Designing an antibody Fv against an archaeal AsnC/Lrp ligand-binding domain

The surface this antibody covers is a helix rich in charged side chains, together with the loop after it and a neighbouring hydrophobic patch. It belongs to an AsnC/Lrp transcription regulator ligand-binding domain protein from a Candidatus Bathyarchaeota archaeon.

Target sequence: MKAVVLAKLEPKGVVGTLESVRRIKGVTKAFFTFGRYDLIAFVEAPVLGDICRIVLEINKLPNVTSTETLLELQP

Starting binder: VH: EVQLVESGGGLVQPGGSLRLSCAASGFTISDYPMHWVRQAPGKGLEWVASIDLDLGYTSYADSVKGRFTISADTSKNTAYLQMNSLRAEDTAVYYCARDTYRGFDYWGQGTLVTVSS VL: DIQMTQSPSSLSASVGDRVTITCRASQSVLSMLAWYQQKPGKAPKLLIYSASSLQSGVPSRFSGSRSGTDFTLTISSLQPEDFATYYCQQLLNYPYTFGQGTKVEIK

Predicted complex (target, then binder):
Amino acid sequence: MKAVVLAKLEPKGVVGTLESVRRIKGVTKAFFTFGRYDLIAFVEAPVLGDICRIVLEINKLPNVTSTETLLELQP
Amino acid sequence: EVQLVESGGGLVQPGGSLRLSCAASGFTISDYPMHWVRQAPGKGLEWVASIDLDLGYTSYADSVKGRFTISADTSKNTAYLQMNSLRAEDTAVYYCARDTYRGFDYWGQGTLVTVSS
Amino acid sequence: DIQMTQSPSSLSASVGDRVTITCRASQSVLSMLAWYQQKPGKAPKLLIYSASSLQSGVPSRFSGSRSGTDFTLTISSLQPEDFATYYCQQLLNYPYTFGQGTKVEIK
């Protein structure tokens, strides 16, 4: 199961925050973004409960103020 | 196979300089953060410096800030630690390590730096 | 800086014993903690990452757990080759601090 987690950060651009996101088990890729969101994380896990755990871990990071999660649409 | 080989250690007087090398094989150093960790004789592990080439980021322990510089040469697949203004408390075995964001999964054999009069 | 405090500093145990080593963080590190094994004259070896995930090639007798800021490395049945010093490391924030180490001696 794949998902994308979009995060707003305050302050933005703290490299340690991005490194911490990349350390979360199930995050396969992450980078900073410009625009409405400040960080995108690509997530892969066996079940929805694991996706929820990963989202909670991202939200607990010091600079993360909010997240939005987009689940993969599978035909 | 992943391998890291440190070199450049030796005996140096206080105030001197030394450059350590960490030659990597089996992976590309621009793909993973690289770290230097030291261990004084009979003591524990101390993180020293990091370079993340993907993020263009370096970080240093307070004890070495302003004196040590971590760098890398991607054409040689090698990381470096330039150590200036060396002090007796810098005496240690220096390891380089690869970081997959899941911890430091491969380490070199270490190179000994001795700072003594 | 985040301090990592290990206990005990050393222990002696017999082959087959269950061994528990603890590491306490001075503040939350989430699950961003690794465990390493170091034998004399050798580089450290990664055992556990993300507090509880077993590194590839590490025997299943090793396990890790987290309760808040307390982290535990457990060896379910100690083997002669497990004589070593064990270190925890937090990986949430720079500096990436290690615990002071726990020496495990086989009786």

HC and LC mark the binder's heavy and light chains, each numbered sequentially; residues without a prefix are the target's. Every structure and binding change here is a computational prediction, not an observation. Each trial alters the baseline, the best design so far.

Trial 1. HC Asp54 forms a salt bridge with Arg22, HC Arg102 grazes Arg23, and LC Met32 rests against Ser20, Arg23 and Ile24. Is binding up, down or flat after HC Asp54Glu + HC Arg102Ala + LC Met32Phe? Prediction: sharply down. No reliable pose emerges, so contacts cannot show which change is responsible.

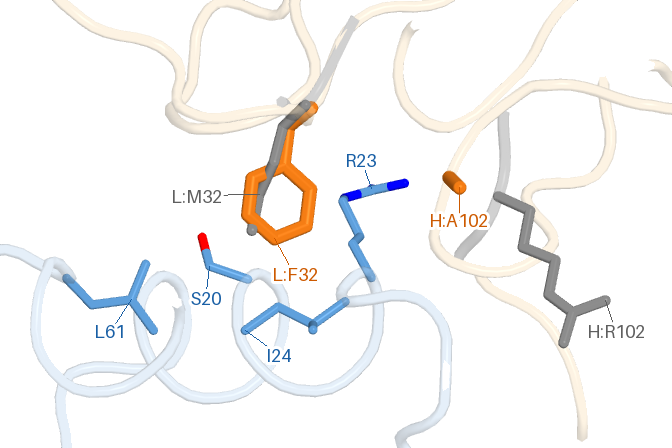
LC Met32Phe and HC Arg102Ala overlaid on the baseline pose near Ser20, Arg23, Ile24 and Leu61, with old side chains gray, new ones orange and target residues blue. Here and below, any dashes link polar atoms that lie close in one sampled model; the discussion ignores those that don't recur across predictions.

Trial 2. HC Asp52 sits near the like-charged Glu19, LC Gln55 has no steady contact, and LC Leu92 makes a backbone hydrogen bond with Ser20. Following HC Asp52Asn + LC Gln55Ala + LC Leu92Phe, how does the binder compare with the baseline? Prediction: it binds far worse. Its placement is too uncertain to explain why.

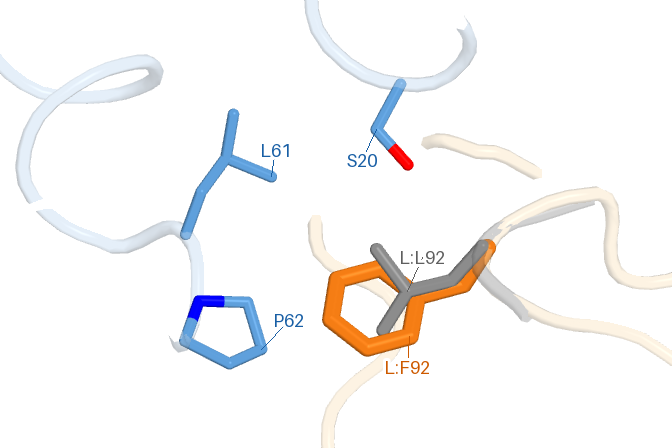
LC Leu92Phe overlaid on the baseline pose near Ser20, Leu61 and Pro62.

Trial 3. HC Gly56 and HC Thr100 make no steady contacts, while LC Met32 lies against Ser20, Arg23 and Ile24. What is the binding outcome of HC Gly56Ser + HC Thr100Ser + LC Met32Phe? Prediction: an improvement, and all three enter the baseline. LC Phe32 keeps those partners and also reaches Leu61, although LC Ser53 loses its hydrogen bond to Lys25. The ring may fill this partly hydrophobic site better, but the serines, which make no steady contact, could contribute indirectly.

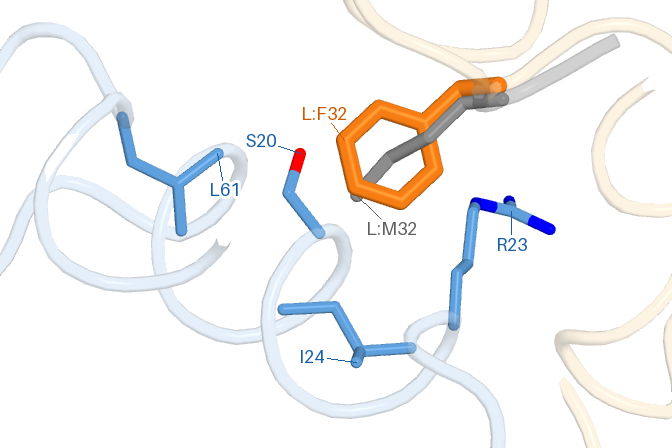
LC Met32Phe beside Ser20, Arg23, Ile24 and Leu61.

Trial 4. HC Asp99 pairs with the charge of Arg23, HC Gly103 brushes the same arginine, and framework residue LC Tyr49 skims Lys25. Is binding gained or reduced with HC Asp99Gly + HC Gly103Glu + LC Tyr49Lys? Prediction: greatly reduced, with no dependable pose. Removing a salt bridge, crowding a glycine site and placing lysine near lysine are all plausible causes.

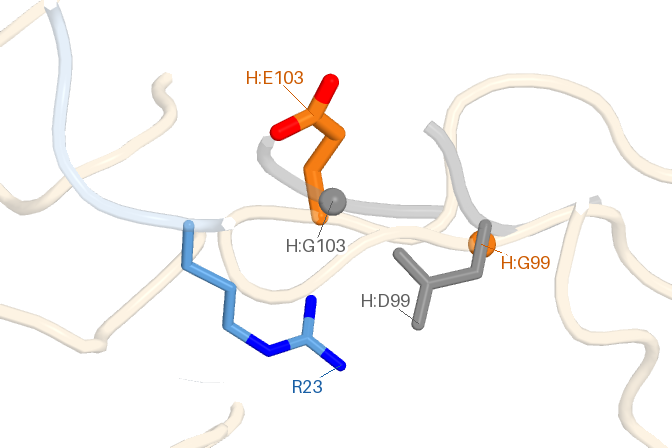
HC Asp99Gly and HC Gly103Glu overlaid on the baseline pose near Arg23.

Trial 5. HC Asp52 still faces Glu19, and LC Leu92 bonds to Ser20 through the backbone. Does HC Asp52Asn + LC Leu92Phe cost any binding? Prediction: no, it gains binding, and both are kept. HC Asn52 hydrogen-bonds to Glu19, probably replacing repulsion with attraction, while LC Phe92 trades the Ser20 bond for packing against Pro62. Trial 2 included this pair, so its drop may reflect LC Gln55Ala or the earlier baseline.

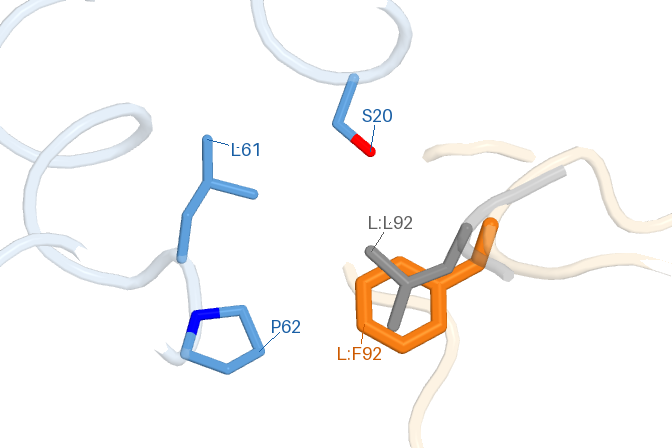
LC Leu92Phe beside Ser20, Leu61 and Pro62.

Trial 6. HC Tyr57 touches Val15, and LC Phe32 spans Ser20, Arg23, Ile24 and Leu61. HC Tyr101 lies across Glu19, Arg22 and Arg23, hydrogen-bonding to Arg22 and, by a backbone bond, to Arg23. Is binding up, down or flat after HC Tyr57Phe + HC Tyr101Leu + LC Phe32Met? Prediction: far down. HC Phe57 retains Val15, but HC Leu101 keeps only the Arg22 packing and the backbone bond, and LC Met32 misses Leu61. Losing two rings probably outweighs the contacts LC Phe92 gains with Ser20 and Leu61.

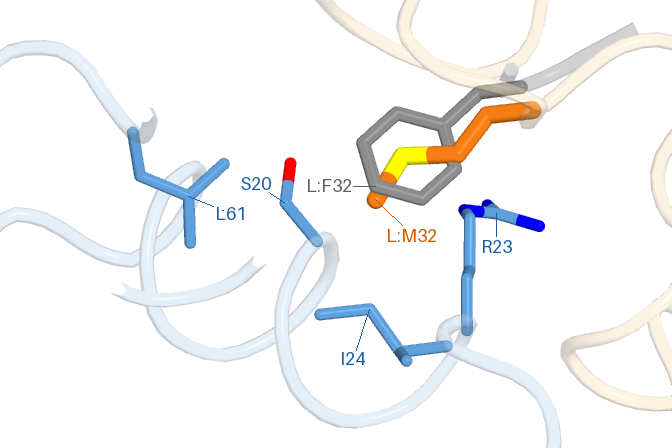
LC Phe32Met beside Ser20, Arg23, Ile24 and Leu61.

Trial 7. HC Pro33 grazes Glu19, HC Tyr101 covers Glu19 and both arginines, and LC Phe92 leans on Pro62. Following HC Pro33Ile + HC Tyr101Asn + LC Phe92Asn, how does the binder compare with the baseline? Prediction: it binds much worse. HC Ile33 packs against Glu19, but HC Asn101 touches the arginines without hydrogen-bonding, and LC Asn92 only brushes Ser20. Small amides seem poor substitutes for broad aromatic surfaces here.

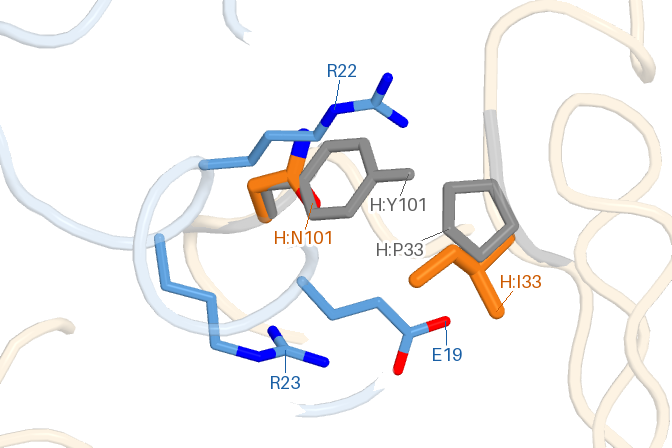
HC Tyr101Asn and HC Pro33Ile beside Glu19, Arg22 and Arg23.

Trial 8. LC Phe32 fills the site between Ser20 and Leu61, LC Leu91 holds Arg23 by packing and a backbone bond, and LC Tyr94 packs against and hydrogen-bonds to Glu19. What is the binding outcome of LC Phe32Tyr + LC Leu91Gln + LC Tyr94Asn? Prediction: a large reduction, with no trustworthy pose. Making three packing residues more polar may weaken the fit, though their effects cannot be separated.

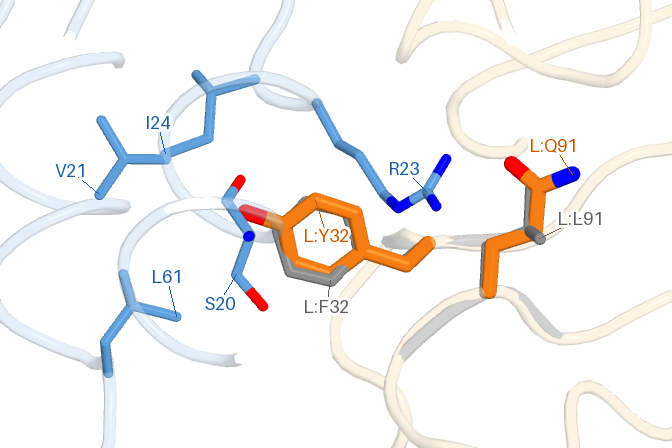
LC Phe32Tyr and LC Leu91Gln overlaid on the baseline pose near Ser20, Arg23, Ile24 and Leu61.

Trial 9. HC Pro33 lies at the edge of Glu19, HC Leu55 sits against Val15 and Leu18, and HC Tyr101 bonds to both arginines. Is binding gained or reduced with HC Pro33Arg + HC Leu55Met + HC Tyr101Leu? Prediction: heavily reduced, and the pose is unresolved. Arginine could in principle pair with Glu19, but its bulk or the missing tyrosine may matter more.

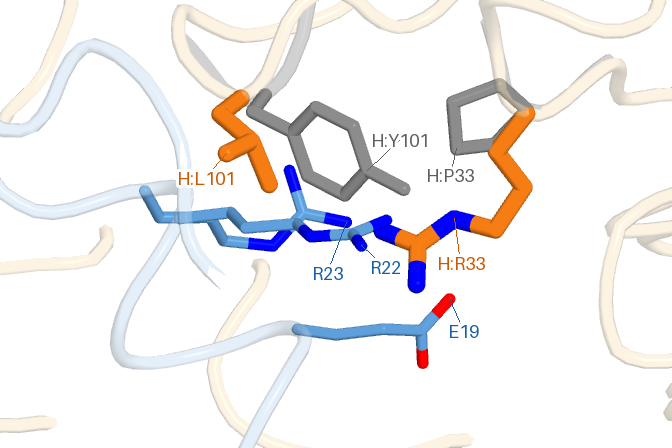
HC Tyr101Leu and HC Pro33Arg overlaid on the baseline pose near Glu19, Arg22 and Arg23.

Trial 10. HC Asn52 bonds to Glu19, HC Asp54 pairs with Arg22, and LC Phe32 contacts Ser20, Arg23, Ile24 and Leu61. Does HC Asn52Asp + HC Asp54Glu + LC Phe32Ala cost any binding? Prediction: yes, some binding is lost. HC Glu54 preserves the salt bridge, but HC Asp52 again puts acid beside acid and LC Ala32 has no steady contact. These two setbacks probably outweigh new contacts from LC Leu30 to Leu61 and from LC Ser50 to the Arg23 backbone.

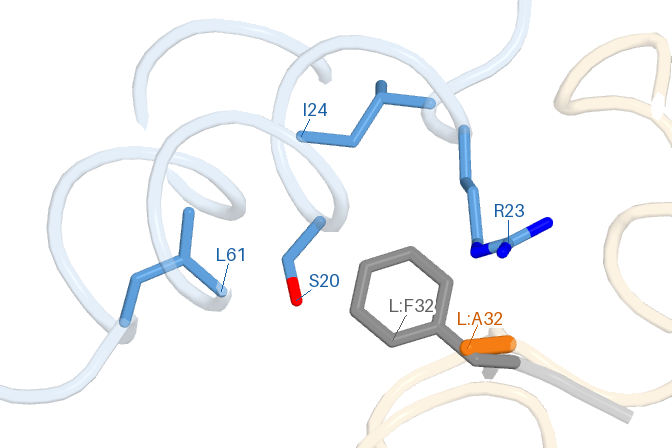
LC Phe32Ala beside Ser20, Arg23, Ile24 and Leu61.

Trial 11. HC Asp54 forms its salt bridge with Arg22, while HC Thr58 and LC Asn93 have no steady partners. Is binding up, down or flat after HC Asp54Glu + HC Thr58Ile + LC Asn93Leu? Prediction: up, and all three are carried forward. HC Glu54 keeps the bridge, the other two still lack steady contacts, and LC Ser50 gains a hydrogen bond to the Arg23 backbone. The longer acid may suit Arg22, but the contacts do not clearly explain the gain.

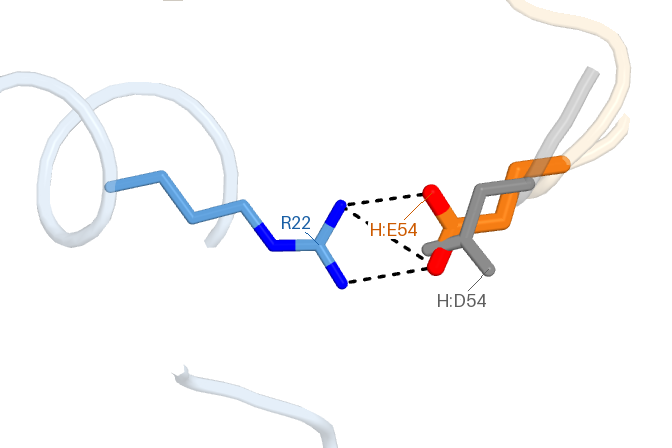
HC Asp54Glu beside Arg22.

Trial 12. HC Leu55 covers Val15 and Leu18, and LC Leu91 packs against Arg23 and makes a backbone bond with it. Following HC Leu55Glu + LC Leu91Val, how does the binder compare with the baseline? Prediction: it binds far worse. HC Glu55 touches Leu18 and the target's Phe32 and bonds to the Glu19 backbone, but it and HC Asp99 now sit near that glutamate's charge. LC Val91 still packs against Arg23, yet both it and HC Tyr101 lose their backbone bonds there. Repulsion and a looser hold on Arg23 probably outweigh a new bond from LC Tyr96 to Glu19.

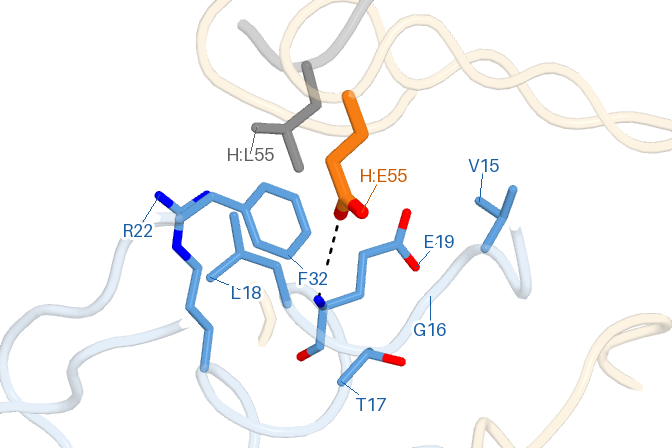
HC Leu55Glu beside the target's Val15, Leu18, Glu19, Arg22 and Phe32.

Trial 13. LC Tyr94 packs against and bonds to Glu19, and LC Tyr96 hydrogen-bonds to Arg23. What is the binding outcome of LC Tyr94Leu + LC Tyr96Arg? Prediction: a steep reduction, without a credible pose. Both hydroxyls disappear and a positive charge is placed near Arg23, either of which could be harmful.

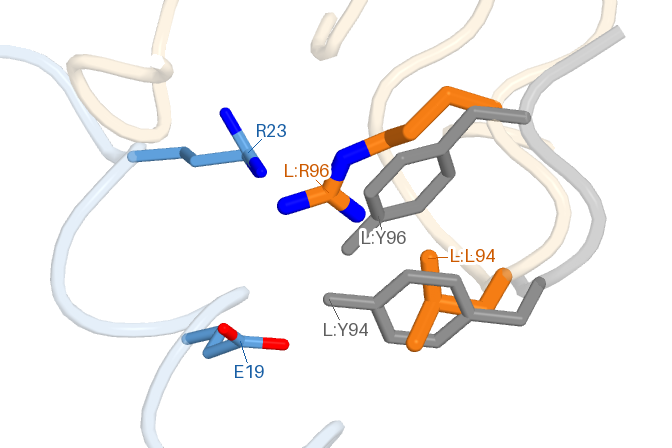
LC Tyr94Leu and LC Tyr96Arg overlaid on the baseline pose near Glu19 and Arg23.

Trial 14. HC Leu55 meets Val15 and Leu18, and LC Phe32 reaches from Ser20 to Leu61. Is binding gained or reduced with HC Leu55Asp + LC Phe32Ala? Prediction: much reduced. HC Asp55 keeps Val15 and forms a salt bridge with Arg22 but leaves Leu18, while LC Ala32 loses steady contact. HC Tyr101 and LC Ser50 give up their bonds to Arg23, although LC Phe92 and LC Tyr96 gain contacts. An extra charge pair apparently cannot make up for the lost packing and bonds.

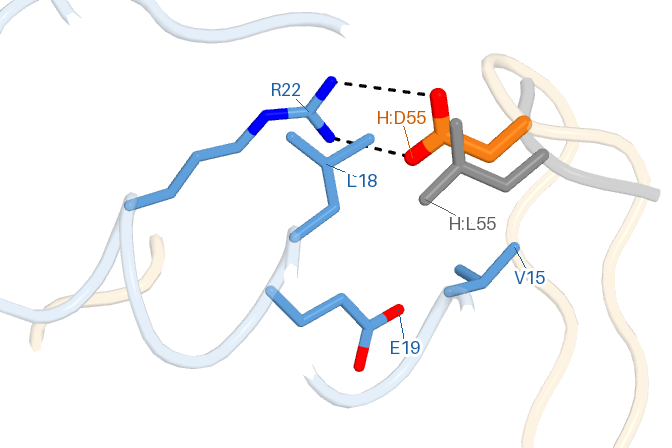
HC Leu55Asp beside Val15, Leu18, Glu19 and Arg22.

Trial 15. HC Tyr101 spans Glu19, Arg22 and Arg23, HC Gly103 skims Arg23, and LC Phe92 rests on Pro62. Does HC Tyr101Asn + HC Gly103Ile + LC Phe92Ile cost any binding? Prediction: yes, a great deal, and no firm pose is found. Losing two rings may be responsible, and isoleucine may also distort the loop at the glycine site.

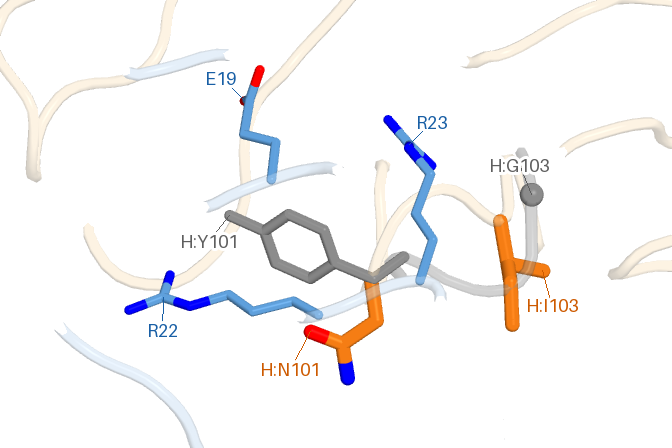
HC Tyr101Asn and HC Gly103Ile overlaid on the baseline pose near Glu19, Arg22 and Arg23.

The best design overall comes from trial 11 and combines the changes from trials 3, 5 and 11. It is predicted to bind far better than the starting binder, through a confidently modelled interface.

Final binder: VH: EVQLVESGGGLVQPGGSLRLSCAASGFTISDYPMHWVRQAPGKGLEWVASINLELSYISYADSVKGRFTISADTSKNTAYLQMNSLRAEDTAVYYCARDSYRGFDYWGQGTLVTVSS VL: DIQMTQSPSSLSASVGDRVTITCRASQSVLSFLAWYQQKPGKAPKLLIYSASSLQSGVPSRFSGSRSGTDFTLTISSLQPEDFATYYCQQLFLYPYTFGQGTKVEIK

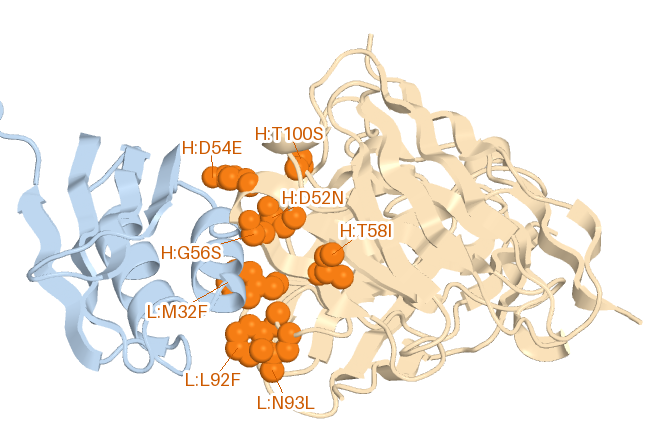
The final complex, with the target pale blue, the binder pale orange and side chains that differ from the start shown as orange spheres.

The predictions favor a binder built around Glu19, Arg22 and Arg23. Glu19 suits neutral hydrogen-bond donors, supplied by HC Asn52 and LC Tyr94. The arginines suit acids, HC Glu54 for Arg22 and HC Asp99 for Arg23, with LC Leu91, LC Tyr96 and LC Ser50 adding hydrogen bonds around Arg23. HC Tyr101 spans all three target residues, and every variant replacing it ranks far lower, though always alongside other changes.

On the flanks, the predictions favor hydrophobic packing: HC Leu55 and HC Tyr57 on the Val15 and Leu18 patch, LC Phe32 against Ile24 and Leu61, and LC Phe92 on Pro62. They argue against acids at HC 52 or HC 55, positive charge near Arg23, bulk at HC 103, and smaller side chains in place of the rings at HC 101, LC 32 and LC 94.